Reading a nanobody interface with the CitA PAS domain

A histidine, the only one in the chain, sits in a loop between helical segments on the cytoplasmic PAS domain of CitA from Geobacillus thermodenitrificans. Prolines, arginines and glutamates surround it at the site where a 112-residue nanobody is modelled. Every structure and outcome here is computed, with no affinity measurement behind it.

Target: GSPEEIGLLYQEKQAILEAIREGIVAINQEGTITMVNQTALKLLGYDNERNVLGTPILQLIPHSRLPEVIRTGQAEYDDEMVLGGETVIADRIPIKNKQGRVIGAVSTFRNK

Starting nanobody: EVQLVESGGGLVQAGGSLRLSCVASGITISDDWLAWYRQPPGNERDWVATIFKDTTHYADSVKGRFTVSRDNAKNTLYLQMNSLEPEDTATYYCWDLRYRIWGQGTLVTVSS

Predicted complex (target, then binder):
């Protein structure tokens, strides 16, 4: 892909993430936040993703189980938790490359 | 019985150093997400450092002064604290994400 094609794919991905009503947070293998949508930012109490991207998830969400999915490679579903003072239901799913190796994990947060 | 036991805290003058230990029993911690947290007097528990495999992360307030490490043969997590400041005064806790357990804490007091 050309730089123009890569830029358009990035914009499309961001638009899809913002259309999703659930909160979304993703991390890489090191437990560092690589993706956050606006719903998740509001739940965490931040206005701008620049304050969240690149931050270790355990700094922002103490006791988050998302890093455990990196270790095990196993998804977790329907986990009730408190985030930002609200009760939410979390799903946690490993992100795997084409070789089946865990390269990250994503969590979604929805209202109970 | 699964336990984490912190030790090595004490009273130290500003500019000094301490090495904290967290010995695990009843479990093996070598593959776990491990963290140090601290609770300053009258405040909430704050994240200090995380270690997983070869990856380490540090809070900005301690970066360059503190080093987290582990000794798998001794089943022990360490926190080397150098150039201590009065603001580092806190009870320090180790934490294991896999088992979701804390130790009892070890008090560090840094005097001016």
């Amino acid at each position: 892909g050309s730089p123009e094609e890569i830029g358009l794919l990035y914009q499309e991905k961001q638009a899809i993430l913002e259309a999703i009503r659930e909160g979304i947070v993703a991390i890489n293998q090191e437990g560092t936040i690589t993706m956050v949508n606006q719903t998740a930012l509001k739940l965490l109490g931040y206005d701008n993703e620049r304050n969240v991207l690149g931050t270790p998830i355990l700094q922002l969400i103490p006791h988050s189980r998302l890093p455990e999915v990196i270790r095990t490679g196993q998804a977790e579903y329907d986990d009730e938790m408190v985030l930002g003072g609200e009760t939410v239901i979390a799903d946690r799913i490993p992100i795997k490359n084409k070789q089946g190796r865990v390269i990250g994990a994503v969590s979604t947060f929805r209202n109970k | 019985e699964v336990q984490l036991v912190e030790s090595g805290g004490g009273l130290v003058q500003a500019g000094g150093s301490l090495r904290l230990s967290c010995v695990a029993s009843g479990i093996t911690i070598s593959d776990d997400w491990l963290a140090w947290y601290r609770q300053p007097p009258g405040n909430e528990r704050d994240w200090v450092a995380t270690i997983f495999k070869d990856t380490t992360h540090y809070a900005d307030s301690v970066k360059g002064r503190f080093t987290v490490s582990r000794d798998n043969a001794k089943n022990t997590l360490y926190l080397q604290m150098n150039s201590l400041e009065p603001e580092d005064t806190a009870t320090y806790y180790c934490w294991d994400l896999r088992y979701r357990i804390w130790g009892q804490g070890t008090l560090v007091t840094v005097s001016s």

Numbering runs sequentially along each chain and follows no antibody scheme. Each variant is compared with the template, the best design so far, which is initially the starting nanobody. Substitutions are always in the binder, whose three variable loops are CDR1, CDR2 and CDR3.

1. What happens with T to F at position 50 and R to Y at position 100? The variant ranks far lower. In the template, T50 in CDR2 grazes target L58, while R100 in CDR3 lies against target R65 despite their like charges. The variant cannot be placed reliably, so its contacts are unknown and neither substitution can be singled out.

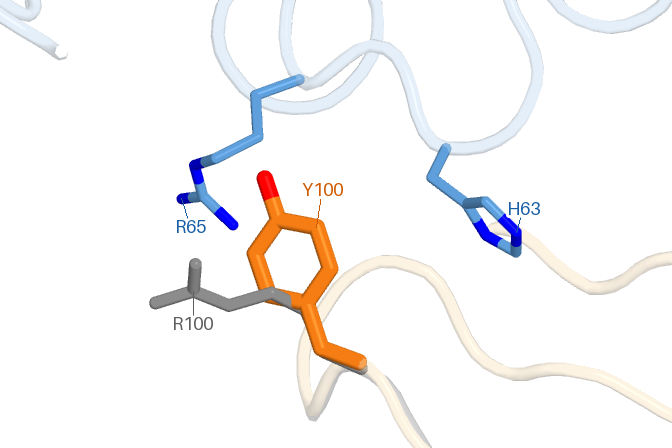
R to Y at position 100, overlaid on the template's pose near target H63 and R65, with the old side chain gray, the new one orange and target residues blue. Dashes in these pictures mark polar contacts in a single prediction; the text follows the consensus of the predictions, so the two can differ.

2. How about W to M at position 33 with T to Y at position 55? The pair is predicted to destabilize the complex greatly, leaving no trustworthy pose. W33 in CDR1 rests against target E30, G31, P67 and I70 and hydrogen-bonds to the P67 backbone, while T55 in CDR2 touches target E30. Methionine lacks tryptophan's broad ring and NH donor, though the added bulk at 55 could also matter.

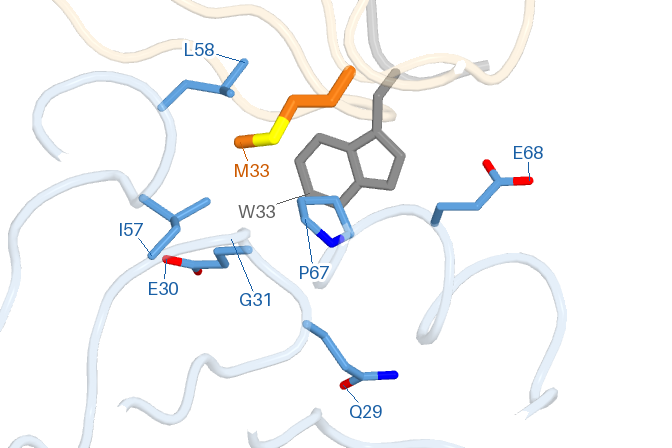
W to M at position 33, near target E30, G31 and P67.

3. What if T to K at position 56 accompanies R to Y at position 100? Predicted affinity decreases sharply, and the pose is uncertain. T56 in CDR2 has no lasting target contact, so suspicion falls on the substitution shared with variant 1. R100 may be useful even beside target R65, but it is never changed alone.

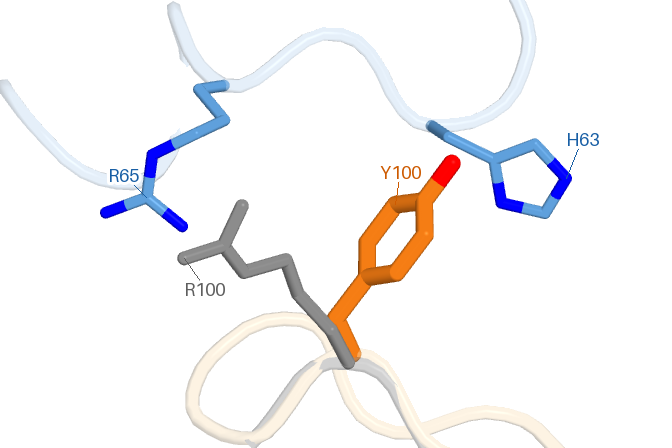
R to Y at position 100, overlaid on the template's pose beside target H63 and R65.

4. What does H to E at position 57 do by itself? The predicted effect is strongly negative. H57 in CDR2 touches target E30 and P56 and hydrogen-bonds to target T32. No dependable pose emerges for glutamate, but it would plausibly bring a negative charge up against E30, and it cannot ordinarily donate a hydrogen bond.

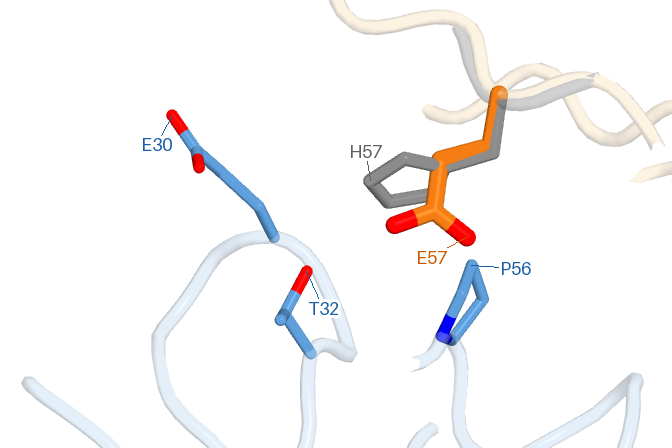
H to E at position 57, overlaid on the template's pose near target E30, T32 and P56.

5. How do W to I at position 33 and W to L at position 95 fare together? They are predicted to diminish binding severely, with no settled placement. W33 covers the target patch around P67, and W95 in CDR3 leans on target H63. Smaller aliphatic side chains probably cover less surface, although the two losses cannot be separated.

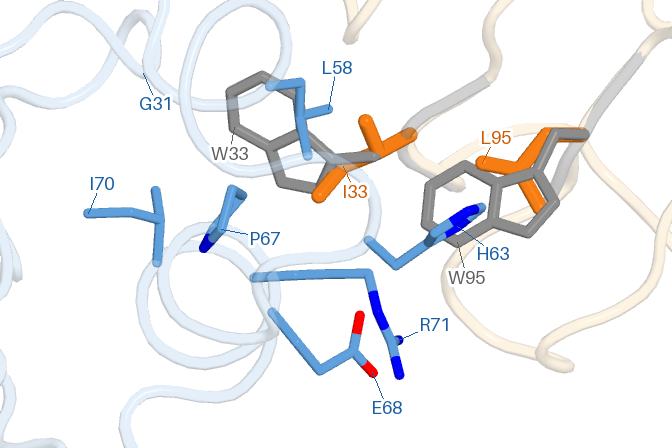
W to I at position 33 and W to L at position 95, overlaid on the template's pose near target H63, P67 and I70.

6. And H to T at position 57? This variant ranks much lower and yields no credible pose. Threonine is polar and uncharged, so repulsion cannot be the whole story at this position. It may be too short to span target E30, T32 and P56 as histidine does.

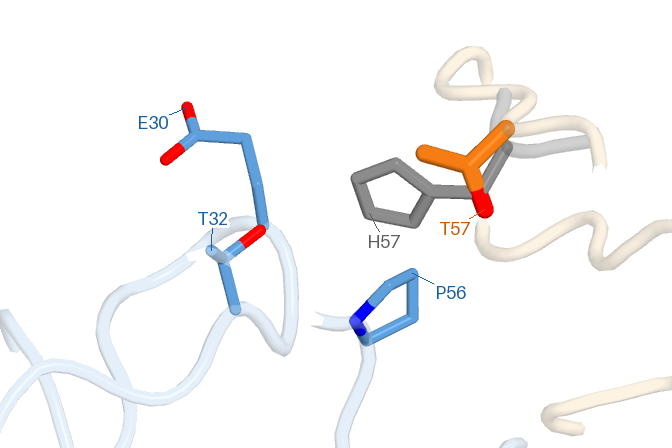
H to T at position 57, with target E30, T32 and P56.

7. What follows from F to E at position 52 plus T to H at position 55? Predicted affinity decreases steeply. In the template's CDR2, F52 lies against target R71 and T55 against target E30. The new charges might look complementary, yet the variant finds no convincing arrangement. Losing a ring that suits arginine's flat, charged end is one possible cause, and the change at 55 is another.

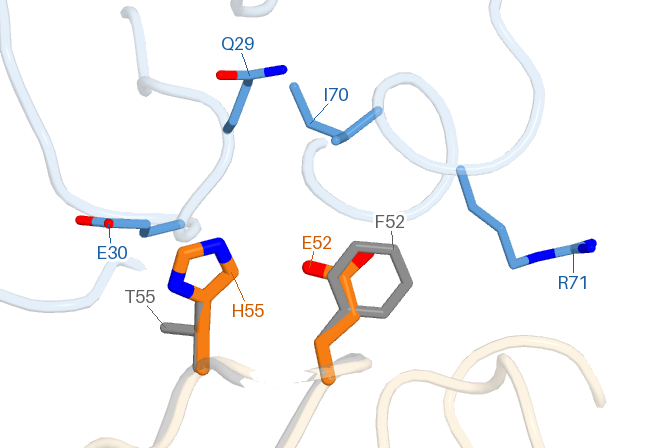
F to E at position 52 and T to H at position 55, overlaid on the template's pose near target E30 and R71.

8. What comes of D to F at position 32 and F to W at position 52? The variant is predicted to destabilize the complex considerably, and its placement is unresolved. D32 in CDR1 only brushes target R71, the residue that F52 leans on. Larger rings could crowd that spot, or removing the nearby negative charge could be costly.

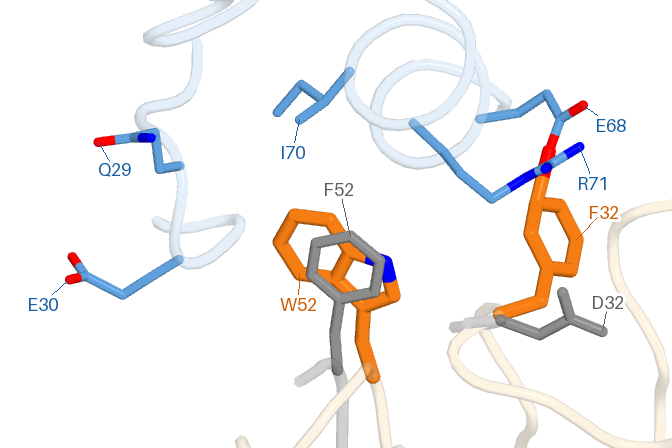
D to F at position 32 and F to W at position 52, near target E68, I70 and R71.

9. What about F to L at position 52 with T to V at position 55? The predicted effect is heavily negative, again without a reliable pose. Leucine offers target R71 a hydrophobic surface but no ring, while valine keeps threonine's shape beside target E30 and drops its hydroxyl. The ring seems the likelier loss, though the pair cannot prove it.

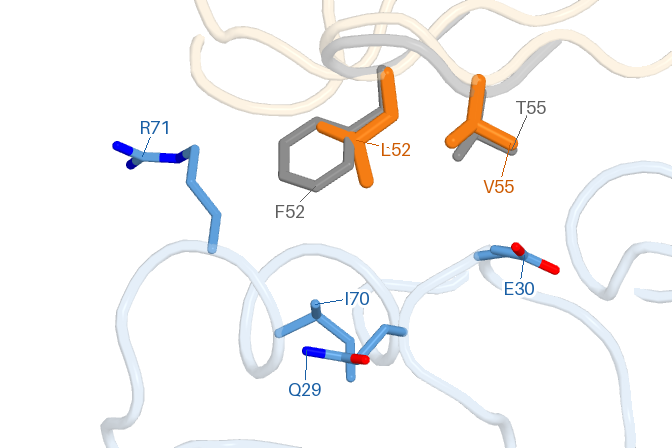
F to L at position 52 and T to V at position 55, overlaid on the template's pose near target E30 and R71.

10. Does D to T at position 54 make a difference? The ranking is essentially unchanged, and the starting nanobody remains the template. Neither side chain at this CDR2 position keeps steady contact with the target, which probably explains the indifference.

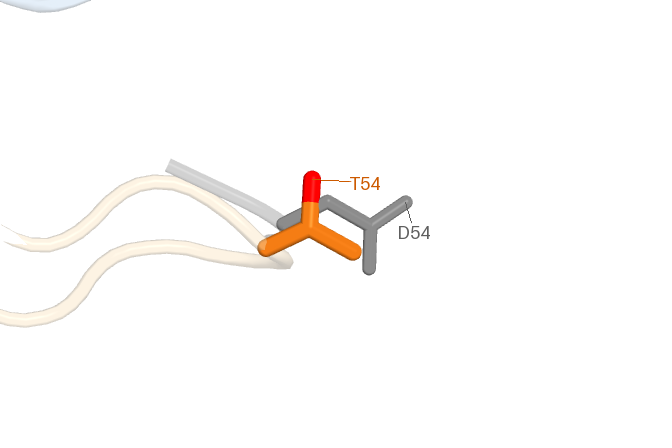
D to T at position 54, with no target residue close enough to draw.

11. What is the effect of F to Y at position 52? It is predicted to boost binding, and the variant becomes the template. Y52 lies against target R71 as F52 did, keeping the six-membered ring and adding a hydroxyl. Elsewhere, binder H57 gains a hydrogen bond to the target E30 backbone, and the binder D60 backbone gains one to target Q59, while binder L97 loses touch with target E68. The hydroxyl shows no bond of its own, so the benefit may come from a subtle reseating.

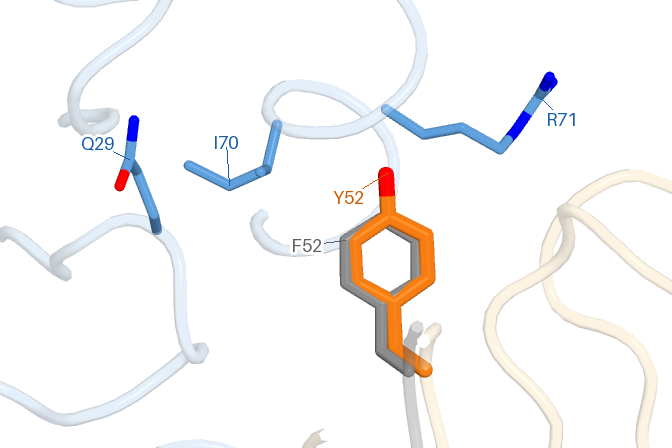
F to Y at position 52, with target Q29, I70 and R71.

12. How does the template respond to W to Q at position 33? Predicted affinity decreases drastically, and no firm pose remains. Here W33 touches target P67 and I70 and hydrogen-bonds to the P67 backbone. Glutamine can also donate a hydrogen bond, so this lone substitution suggests that the broad ring matters, consistent with variants 2 and 5.

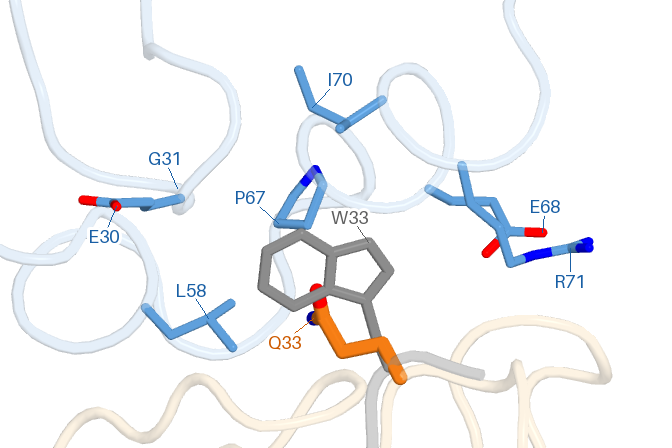
W to Q at position 33, overlaid on the template's pose near target G31, P67 and I70.

13. What happens when D to T at position 54 joins H to Q at position 57? The variant ranks higher, and both substitutions carry forward. Q57 keeps histidine's hydrogen bond to the target E30 backbone and its contact with P56, and adds a bond to target T32 that this template lacks. T54 still makes no steady contact and changed little alone on the earlier template, which points to Q57. Glutamine seems to offer more reach than threonine without glutamate's charge.

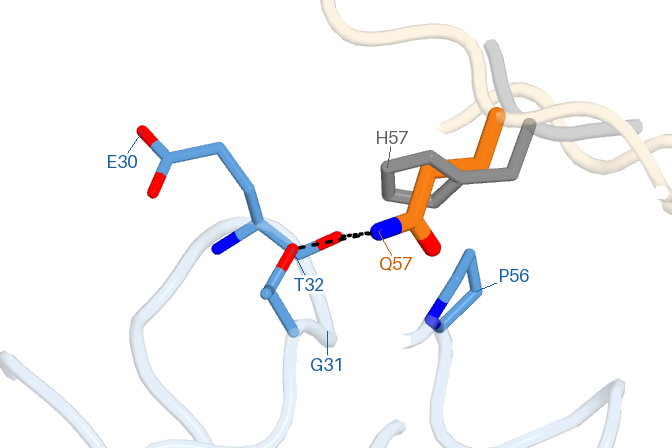
H to Q at position 57, with target E30, G31, T32 and P56.

14. What does A to L at position 59 bring? Predicted affinity stays about level, so the template stands. In CDR2, alanine just skims target Q59, whereas leucine rests against it. However, the binder D60 backbone loses its hydrogen bond to that same glutamine, and the two changes may cancel.

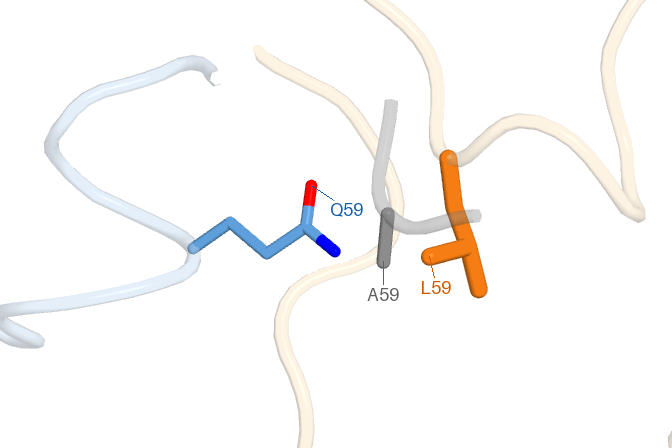
A to L at position 59, beside target Q59.

15. How do T to I at position 55 and L to N at position 97 play out? They are predicted to stabilize the complex, and both enter the template. I55 touches target E30 as threonine did. In CDR3, N97 keeps leucine's contact with target P67 and adds hydrogen bonds to the backbone of target P62 and S64, a natural role for a small amide. Binder W33 gains contact with target G31, W95 bonds to the target P62 backbone, and framework Y37 moves its bond from that backbone to L58's. Binder T50 loses its contact with target L58, and D60 its bond to target Q59. The new bonds suggest a role for N97, but neither substitution is tested alone.

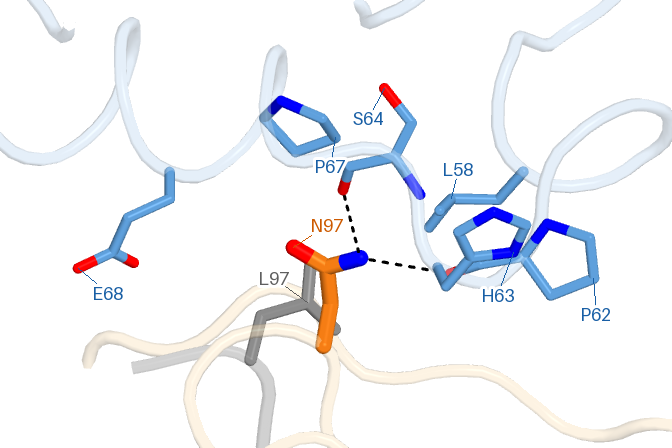
L to N at position 97, with target P62, H63, S64 and P67.

16. What results from T to I at position 50 and N to R at position 97? The variant ranks far lower, has no reliable pose and is set aside. T50 only grazes target L58, while N97 bonds to the backbone of target P62 and S64. Arginine may be too long for that niche and would add positive charge near target R65, though isoleucine could share the blame.

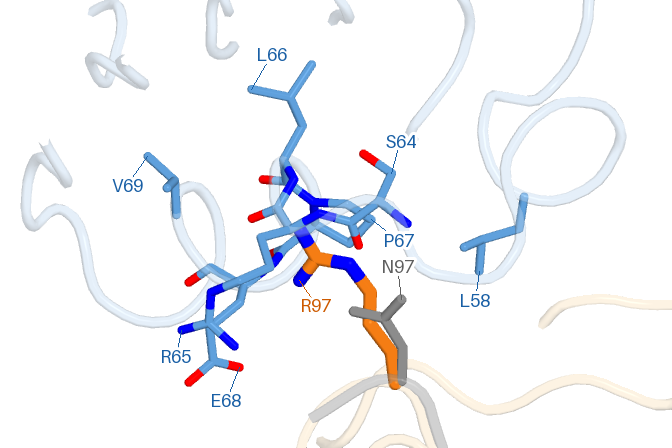
N to R at position 97, overlaid on the template's pose near target S64, R65 and P67.

The best design is variant 15, which carries Y52, T54, I55, Q57 and N97. It ranks far higher than the starting nanobody, and its interface is predicted with confidence.

Final nanobody: EVQLVESGGGLVQAGGSLRLSCVASGITISDDWLAWYRQPPGNERDWVATIYKTITQYADSVKGRFTVSRDNAKNTLYLQMNSLEPEDTATYYCWDNRYRIWGQGTLVTVSS

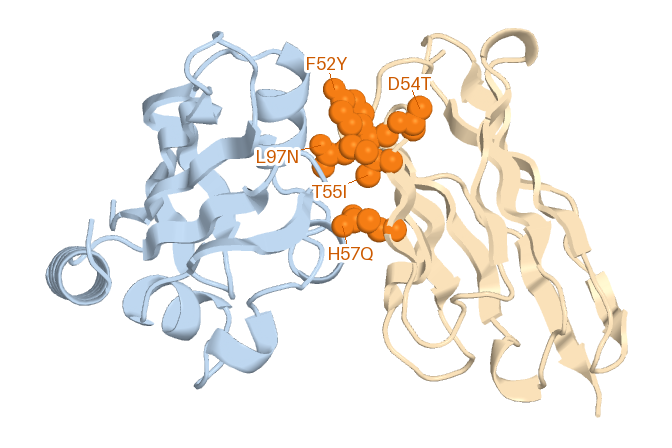
The final complex, with the target pale blue, the binder pale orange and side chains that differ from the start as orange spheres.

For this target, the predictions favor aromatic rings combined with neutral hydrogen-bonding side chains, many directed at its backbone. Binder position 33 suits tryptophan, covering target P67 and I70, and position 52 suits tyrosine against target R71. Position 57 does best with glutamine, reaching target E30 and T32. Asparagine at 97 fits the P62 to S64 loop, in a pairing with isoleucine at 55. Binder W95 meets target P62 and H63, while framework Y37 and W47 cover the stretch from P56 to P62. Positions 54 and 59 tolerate the substitutions tried.

The predictions disfavor giving up W33 or placing an acidic or short side chain at 57. With less certainty, because the substitutions came in pairs, they also argue against larger residues at 50, glutamate, leucine or tryptophan at 52, leucine at 95, arginine at 97 and tyrosine at 100. Like charges alone are a poor reason for a substitution here, since the best-ranked design keeps binder R98 and R100 beside the target's arginines.